Client: The target is a ubiquitin-like domain-containing protein from Selenastraceae: MELGETGALREQYSDVKAREVNEEEGESVELLLKLPDGQSQTRAFKMGHTVAFVKLKIEKDFGLSMEKQQLALGEGGGKQLIDILCLADYPQIKAGPGAANTVHVSLVA

The starting minibinder is: SNYTPKEIQETFALMREVLKNASKYPAKMLRILYKVFLGIYQENVKDGASKEVIEEFETYLNQLNEEFKIQFRQEMEEKLKKELQ

Predicted complex (target, then binder):
């Protein structure tokens, strides 16, 4: 870790890191992706995957630039998902088979 | 959980230092740092910090998110490149 001069930050960092270790591989979760062209596609992730990871999968599968994607939970006007956060950081997202997690994908101009 | 003005300015200095050196950190490290700073931000919102303090936290958090995306993409591209070799 490159932050050795900041002892208090180092302790907070260690605490957060300890809680974060397993989230990237957490429980399985299915997202129903509502794409800009009106089609819906289901993709599986882990609760520990970041929103950035989801955007990268969308880019690879559908050709939509990760940098232009805006993801939101629920119907229009929903809160935009933040790249650096995990799916587990959003209490509206439910793990497990059969859970409906609708994510609207739009593109910035 | 009240932060003194000095502690807030020290936090901002640390956030700026992380941003200055963001390219040197693995994406996972930036994510953990983001969550540390997010927690401090949330405590300051709860404590009724000034609009100026809150906006400065939000500015740095947004910038850290952008730096995370850069490091994340580079790491994913490097990972894919190694898997093809």
């Amino acid at each position: 870790m490159e932050l050795g001069e900041t002892g208090a930050l180092r302790e907070q960092y260690s605490d957060v890191k300890a809680r974060e270790v397993n989230e990237e591989e957490g429980e399985s979760v299915e997202l129903l992706l509502k794409l800009p062209d009106g089609q819906s596609q289901t993709r599986a992730f882990k609760m520990g995957h970041t929103v950035a990871f989801v955007k990268l999968k969308i880019e690879k599968d559908f050709g939509l630039s990760m940098e232009k994607q805006q993801l939101a939970l629920g119907e229009g006007g929903g809160k935009q998902l933040i790249d650096i956060l995990c799916l587990a950081d959003y209490p509206q997202i439910k793990a497990g088979p059969g859970a409906a997690n609708t994510v609207h994908v739009s593109l910035v101009a | 959980s009240n932060y003194t003005p000095k502690e807030i300015q020290e936090t901002f200095a640390l956030m700026r230092e992380v941003l200055k050196n963001a390219s040197k950190y693995p994406a996972k490290m930036l994510r953990i740092l983001y969550k540390v700073f997010l927690g401090i931000y949330q405590e300051n919102v709860k404590d009724g910090a000034s609009k100026e303090v809150i906006e400065e936290f939000e500015t740095y958090l947004n910038q850290l998110n952008e730096e995370f995306k850069i490091q994340f993409r580079q790491e994913m591209e490097e990972k894919l490149k190694k898997e093809l070799q």

Consultant: The structures and outcomes discussed here are computed predictions, plausible but unconfirmed by measurement.

Client: The first design makes the binder replacements E17A and M29E. E17, in helix 1, has no steady partner; M29, in helix 2, rests against target M1 and Y13.

Consultant: Predicted affinity is higher, making this the best design so far. E29 hydrogen-bonds to target Y13, A17 stays free, and binder L14 gains target M1, L3 and A8. Either replacement could be responsible.

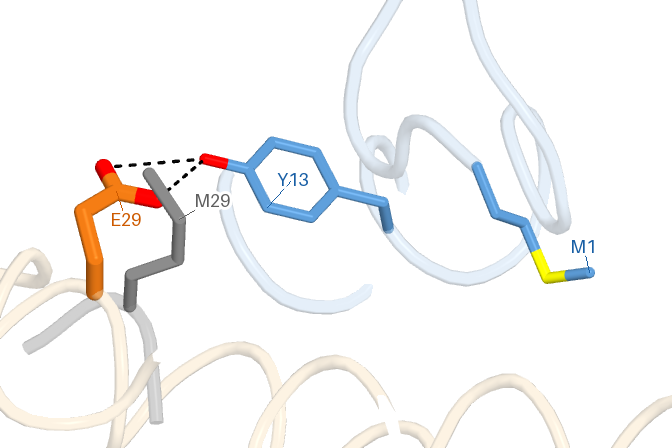
M29E near target M1 and Y13, with the old side chain gray, the new one orange and target residues blue. These views use one predicted model apiece and draw its polar contacts as dashes; the description keeps to bonds found in a majority of the models.

Client: Building on that, what about I32T and K35R in helix 2? I32 touches target Y13, V16 and K17; K35 forms salt bridges with target E20 and D89.

Consultant: They are predicted to diminish binding greatly and are dropped. T32 hydrogen-bonds to target E20 but leaves V16. R35 adds a bridge to target E23 but approaches positively charged R19. Repulsion and poorer hydrophobic packing may outweigh the gains.

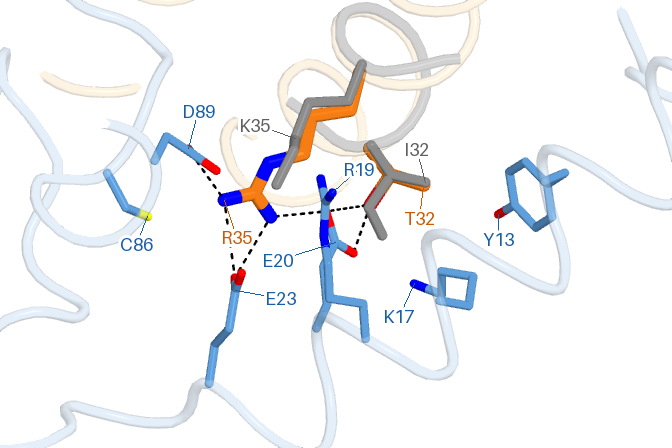
K35R and I32T with target Y13, R19, E20, E23 and D89.

Client: And R31K, F72L and E77Y? R31 meets target E20, I84 and C86. In helix 3, F72 covers target A52, F53, L56 and M66, while E77 has no lasting contact.

Consultant: Predicted affinity falls, so none stays. K31 retains the bridge to target E20, but L72 misses F53 and M66, suggesting leucine underfills that hydrophobic patch.

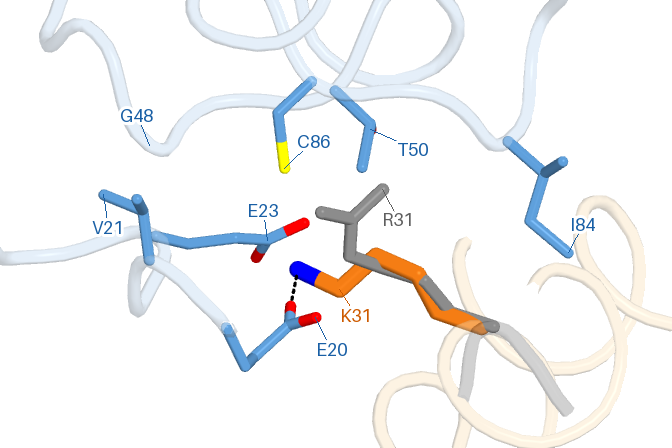
R31K beside target E20, I84 and C86.

Client: What of V18F, L64K and F72I? V18 grazes target L3, L64 grazes target I84, and F72 occupies that patch.

Consultant: The set is predicted to be strongly deleterious and is discarded. F18 reaches target M1 and E2, but K64 finds no partner and I72 only skims the patch, probably lacking the ring's reach.

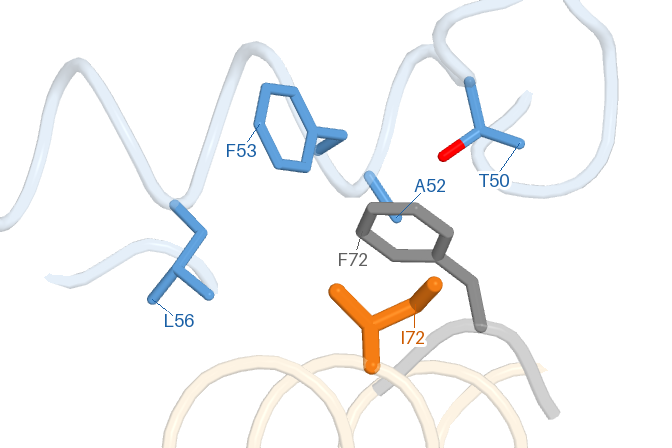
F72I with target A52, F53 and L56, the old binder overlaid on the new pose.

Client: How about E29V, R31F and I32H? E29 bonds to target Y13, R31 pairs with target E20, and I32 lies along target Y13, V16 and K17.

Consultant: Predicted affinity is far lower, so the best design so far stands. The binder shifts, V29 disengages and H32 merely brushes target E20. F31 contacts target T50, I84 and C86, but both binder salt bridges to target E20 vanish, a likely cost.

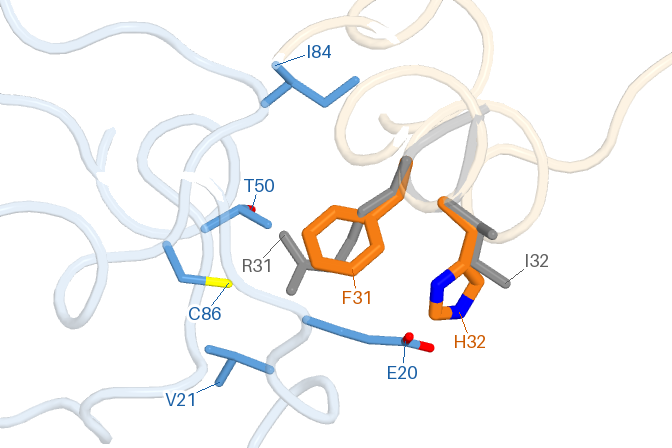
R31F and I32H with target E20, T50, I84 and C86, the old binder overlaid on the new pose.

Client: Next come I32L, L33Y and L64I. I32 sits as before, L33 touches target L3 and Y13, and L64 just reaches target I84.

Consultant: These are predicted to boost binding, and all carry forward. L32 exchanges target V16 for E20, while Y33 and I64 keep the same partners. A snugger fit is possible, but the contacts don't clearly explain the gain.

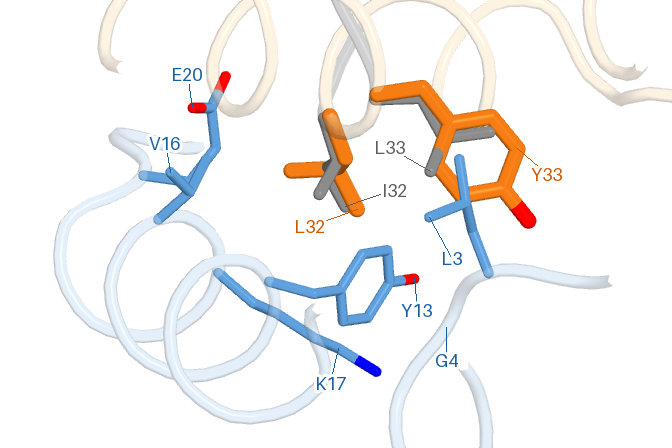
I32L and L33Y among target L3, Y13, V16, K17 and E20.

Client: What about L14F, F72I and R73W? L14 nestles among target M1, L3, A8 and L9, F72 fills its patch, and R73 bridges target E59 and E67.

Consultant: Predicted binding drops sharply, and none is kept. F14 holds only target L3 and L9, I72 loses steady contact, and W73 swaps salt bridges for packing against target L56 and M66. Each loss could contribute.

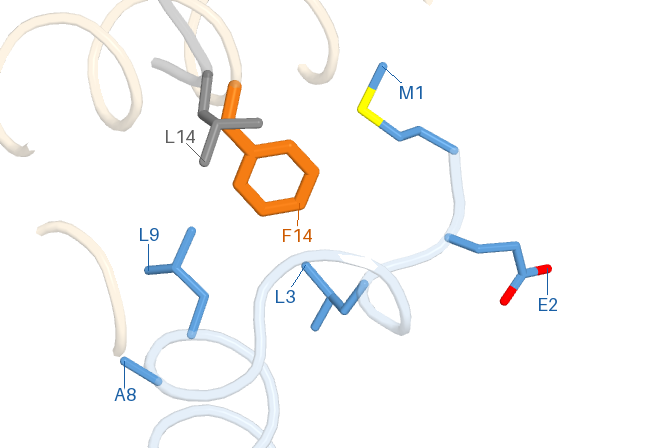
L14F beside target M1, L3, A8 and L9.

Client: And E10D, E29D and V36S? E10 brushes target M1, E29 bonds to target Y13, and V36 sits among target L9, Q12, Y13 and V16.

Consultant: This design is predicted to be deleterious and is set aside. D10 disengages and the shorter D29 hardly reaches target Y13. S36 bonds to that tyrosine's backbone but leaves target L9 and V16, which probably prefer a nonpolar neighbour.

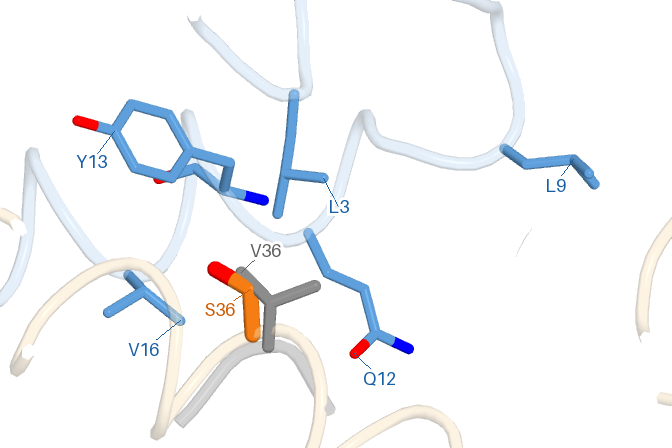
V36S among target L9, Q12, Y13 and V16.

Client: How do L32M and F68M fare? L32 contacts target Y13, K17 and E20; F68, in helix 3, spans target T50, A52, D83 and I84.

Consultant: Predicted affinity is much lower, so both are dropped. The binder moves, leaving M32 on target Y13 and V16, and M68 on just D83 and I84. A flexible chain may substitute poorly for the flat ring.

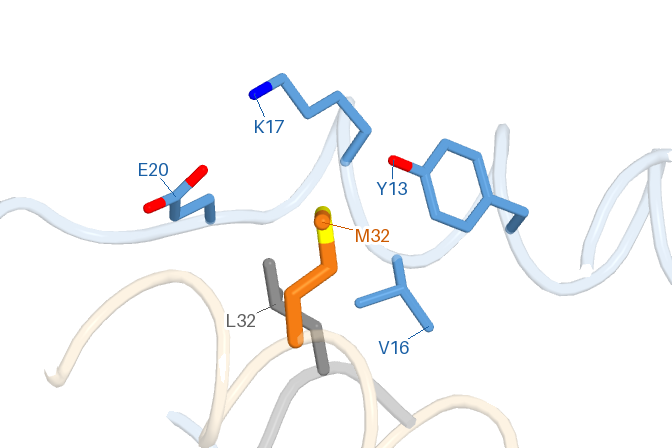
L32M with target Y13, V16, K17 and E20.

Client: Consider A17I, R31V and K35M. A17 grazes target M1. R31 and K35 both bridge target E20 and D89, and R31 also bonds to the target's I84 backbone.

Consultant: They are predicted to diminish binding severely and aren't retained. I17 has no partner, V31 touches only target I84, and M35 skims target V16 and L85. Removing both positive charges facing those acids is the likely cause.

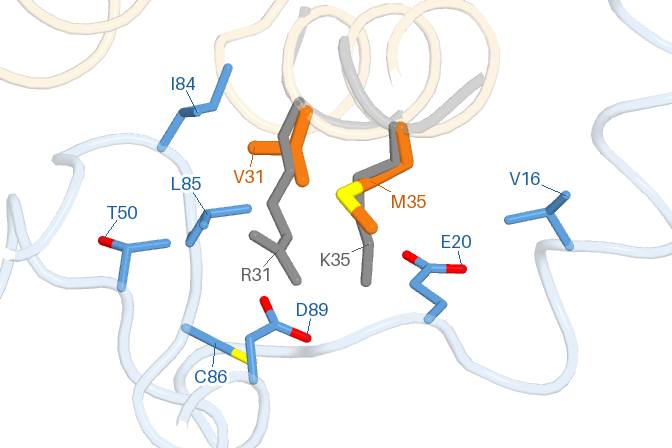
R31V and K35M near target V16, E20, I84 and D89.

Client: What about R31N with F72L? R31 links the target's acids and its I84 loop; F72 covers target A52, F53, L56 and M66.

Consultant: A large fall in predicted affinity rules the pair out. N31 preserves the bond to the target's I84 backbone without the salt bridges, and L72 reaches only target A52 and L56. Charge and bulk may both be missed.

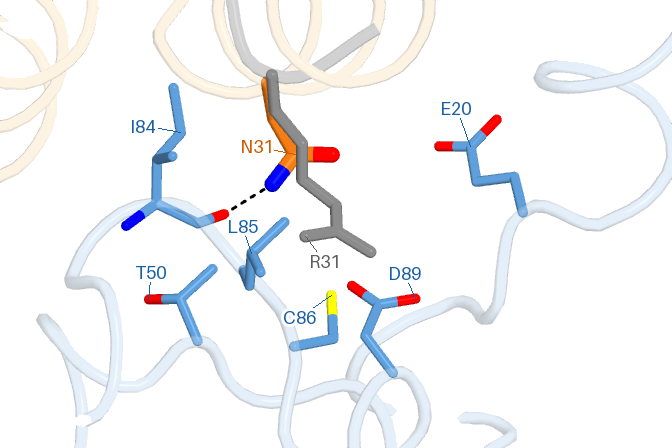
R31N beside target E20, I84 and D89.

Client: And E10W with L32Y? E10 lightly touches target M1; L32 lies against target Y13, K17 and E20.

Consultant: Predicted affinity is lower, so neither stays. W10 reaches target E5 and T6, and Y32 adds target V16, yet binder E29 and R31 lose their hydrogen bonds. The larger rings may displace their neighbours.

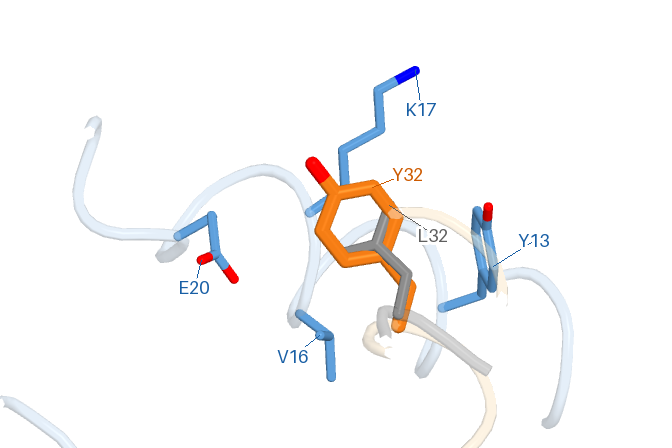
L32Y among target Y13, V16, K17 and E20.

Client: Suppose L32M accompanies F68W? L32 has those same partners, and F68 rests on target T50, A52, D83 and I84.

Consultant: That pairing is predicted to diminish binding and is left behind. W68 keeps the phenylalanine's partners and M32 adds target V16, so the contacts don't explain the decline.

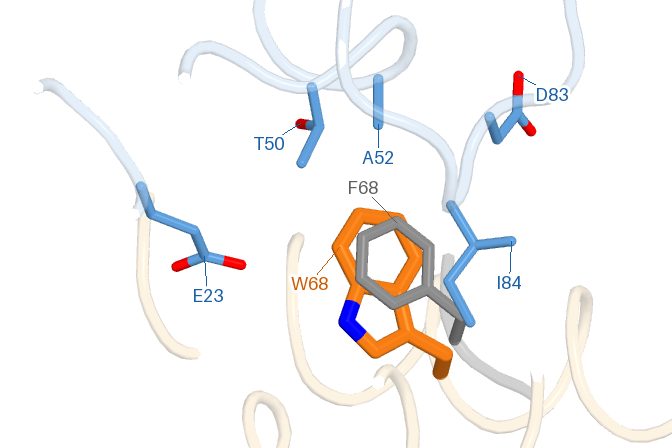
F68W with target T50, A52, D83 and I84.

Client: What of L14N and E29D? L14 meets target M1, L3, A8 and L9; E29 bonds to target Y13.

Consultant: Together they are predicted to be deleterious, leaving the best design so far unchanged. N14 retains only target L3, and D29 has no steady contact. Asparagine seems too polar here, and aspartate too short.

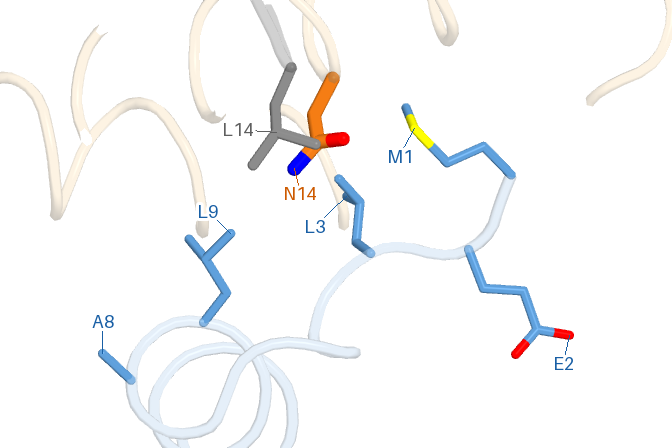
L14N near target M1, L3, A8 and L9.

Client: How about K69V and E83A in helix 3? K69 touches target M66 and forms a salt bridge with target D83; binder E83 has no stable partner.

Consultant: The pair is predicted to be beneficial and joins the best design so far. V69 sits against target D83, A83 remains free, and binder R73 gains target M66. That salt bridge appears dispensable, though neither replacement can be credited alone.

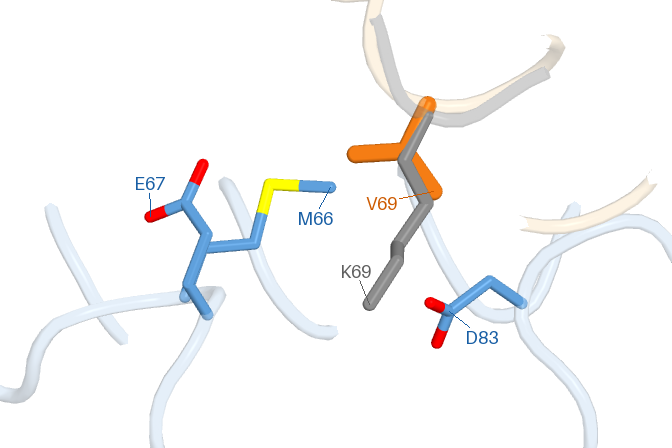
K69V beside target M66, E67 and D83.

Client: From there, R31Q and F68I? R31 engages target E20, D89 and the I84 loop; F68 spans target T50, A52, D83 and I84.

Consultant: Predicted affinity is far lower, and both are discarded. Q31 keeps only its backbone bond, I68 touches only target I84, and binder F72 loses target A52 and F53. Both helices probably lose anchorage.

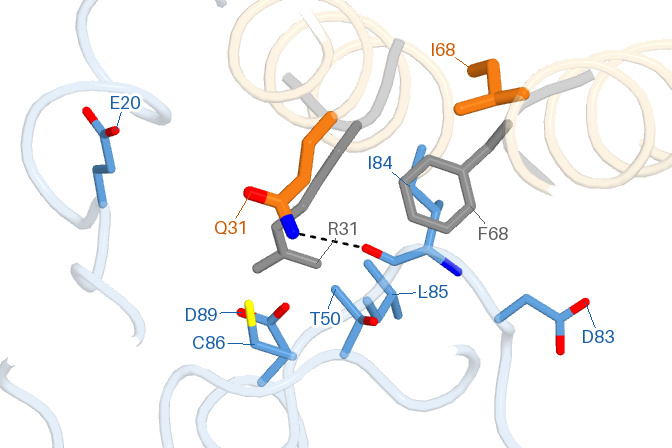
R31Q and F68I with target E20, T50, D83, I84 and D89.

Client: And L32P, Y34F and V69K? L32 contacts target Y13, K17 and E20, Y34 lies on target I84 and L85, and V69 meets target D83.

Consultant: They are predicted to diminish binding, so none carries forward. F34 adds target I82 and K69 restores its bridge, but P32 loses target K17. Proline, lacking a backbone hydrogen-bond donor, may distort helix 2.

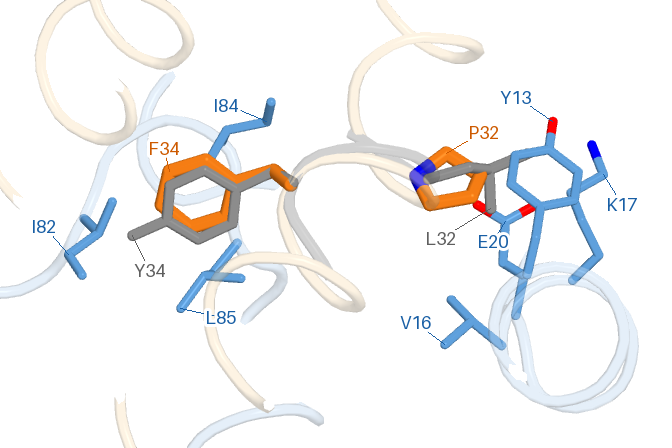
L32P and Y34F near target Y13, E20, I82, I84 and L85.

Client: What about R31L and M76L? R31 pairs with target E20 and D89; M76, in helix 3, touches target L56.

Consultant: This design is predicted to be highly deleterious and is dropped. L76 moves to target A52 and F53. L31 lies against target I84 and L85 but cannot pair with acids, probably the greater cost.

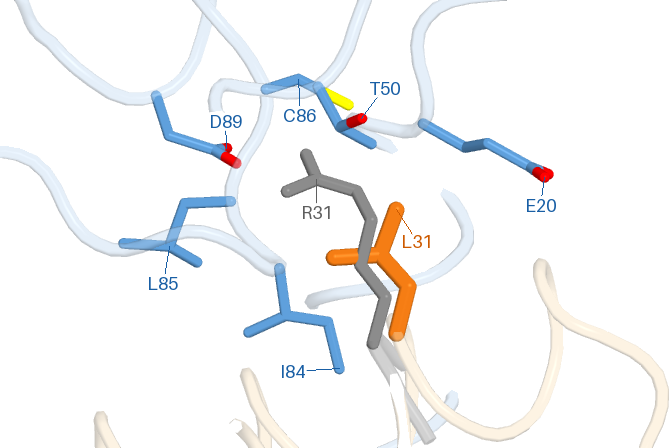
R31L beside target E20, I84, L85 and D89.

Client: And Y33I, Y34Q and V69T? Y33 contacts target L3 and Y13, Y34 covers target I84 and L85, and V69 touches target D83.

Consultant: Predicted binding weakens greatly, so these are rejected. I33 keeps the same partners and T69 hydrogen-bonds to target D83, but Q34 and binder R31 both lose target L85. Reduced hydrophobic cover may be responsible.

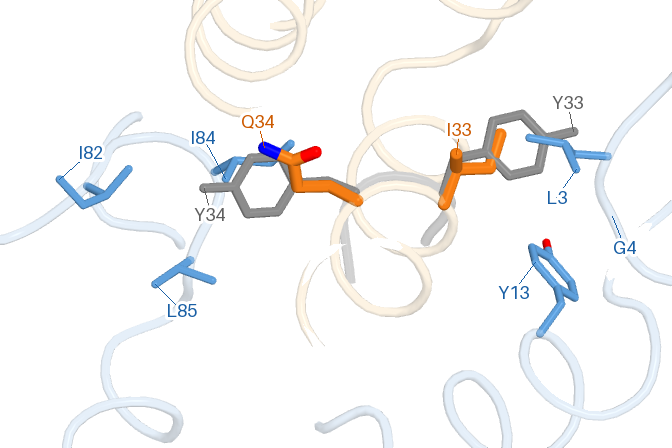
Y33I and Y34Q with target L3, Y13, I84 and L85.

Client: Which design is best overall?

Consultant: The one carrying E17A, M29E, I32L, L33Y, L64I, K69V and E83A. Its predicted affinity is far above the starting design's, and its interface is modelled confidently: SNYTPKEIQETFALMRAVLKNASKYPAKELRLYYKVFLGIYQENVKDGASKEVIEEFETYLNQINEEFVIQFRQEMEEKLKKALQ

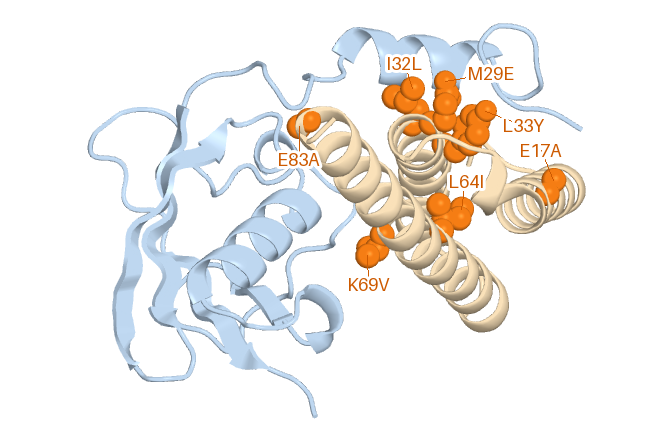
The final complex, with the target pale blue, the binder pale orange and side chains differing from the start as orange spheres.

Client: So what does this target want from a binder?

Consultant: Replacements always come in groups here, so individual preferences are inferences. On binder helix 2, the predictions favor arginine at 31 and lysine at 35 facing target E20 and D89, and glutamate at 29 reaching target Y13. Around them, binder L32, Y33, Y34 and V36 supply packing, joined by L14 from helix 1. On helix 3, they favor phenylalanines at 68 and 72 for the surface around target A52, compact valine at 69, and arginine at 73 near target E59 and E67.

They disfavor replacing binder R31, even with lysine, removing the rings at 68 or 72, shortening E29, putting polar residues at 14, 34 or 36, and placing proline or bulky rings at 32. Extra contacts alone don't ensure higher predicted affinity.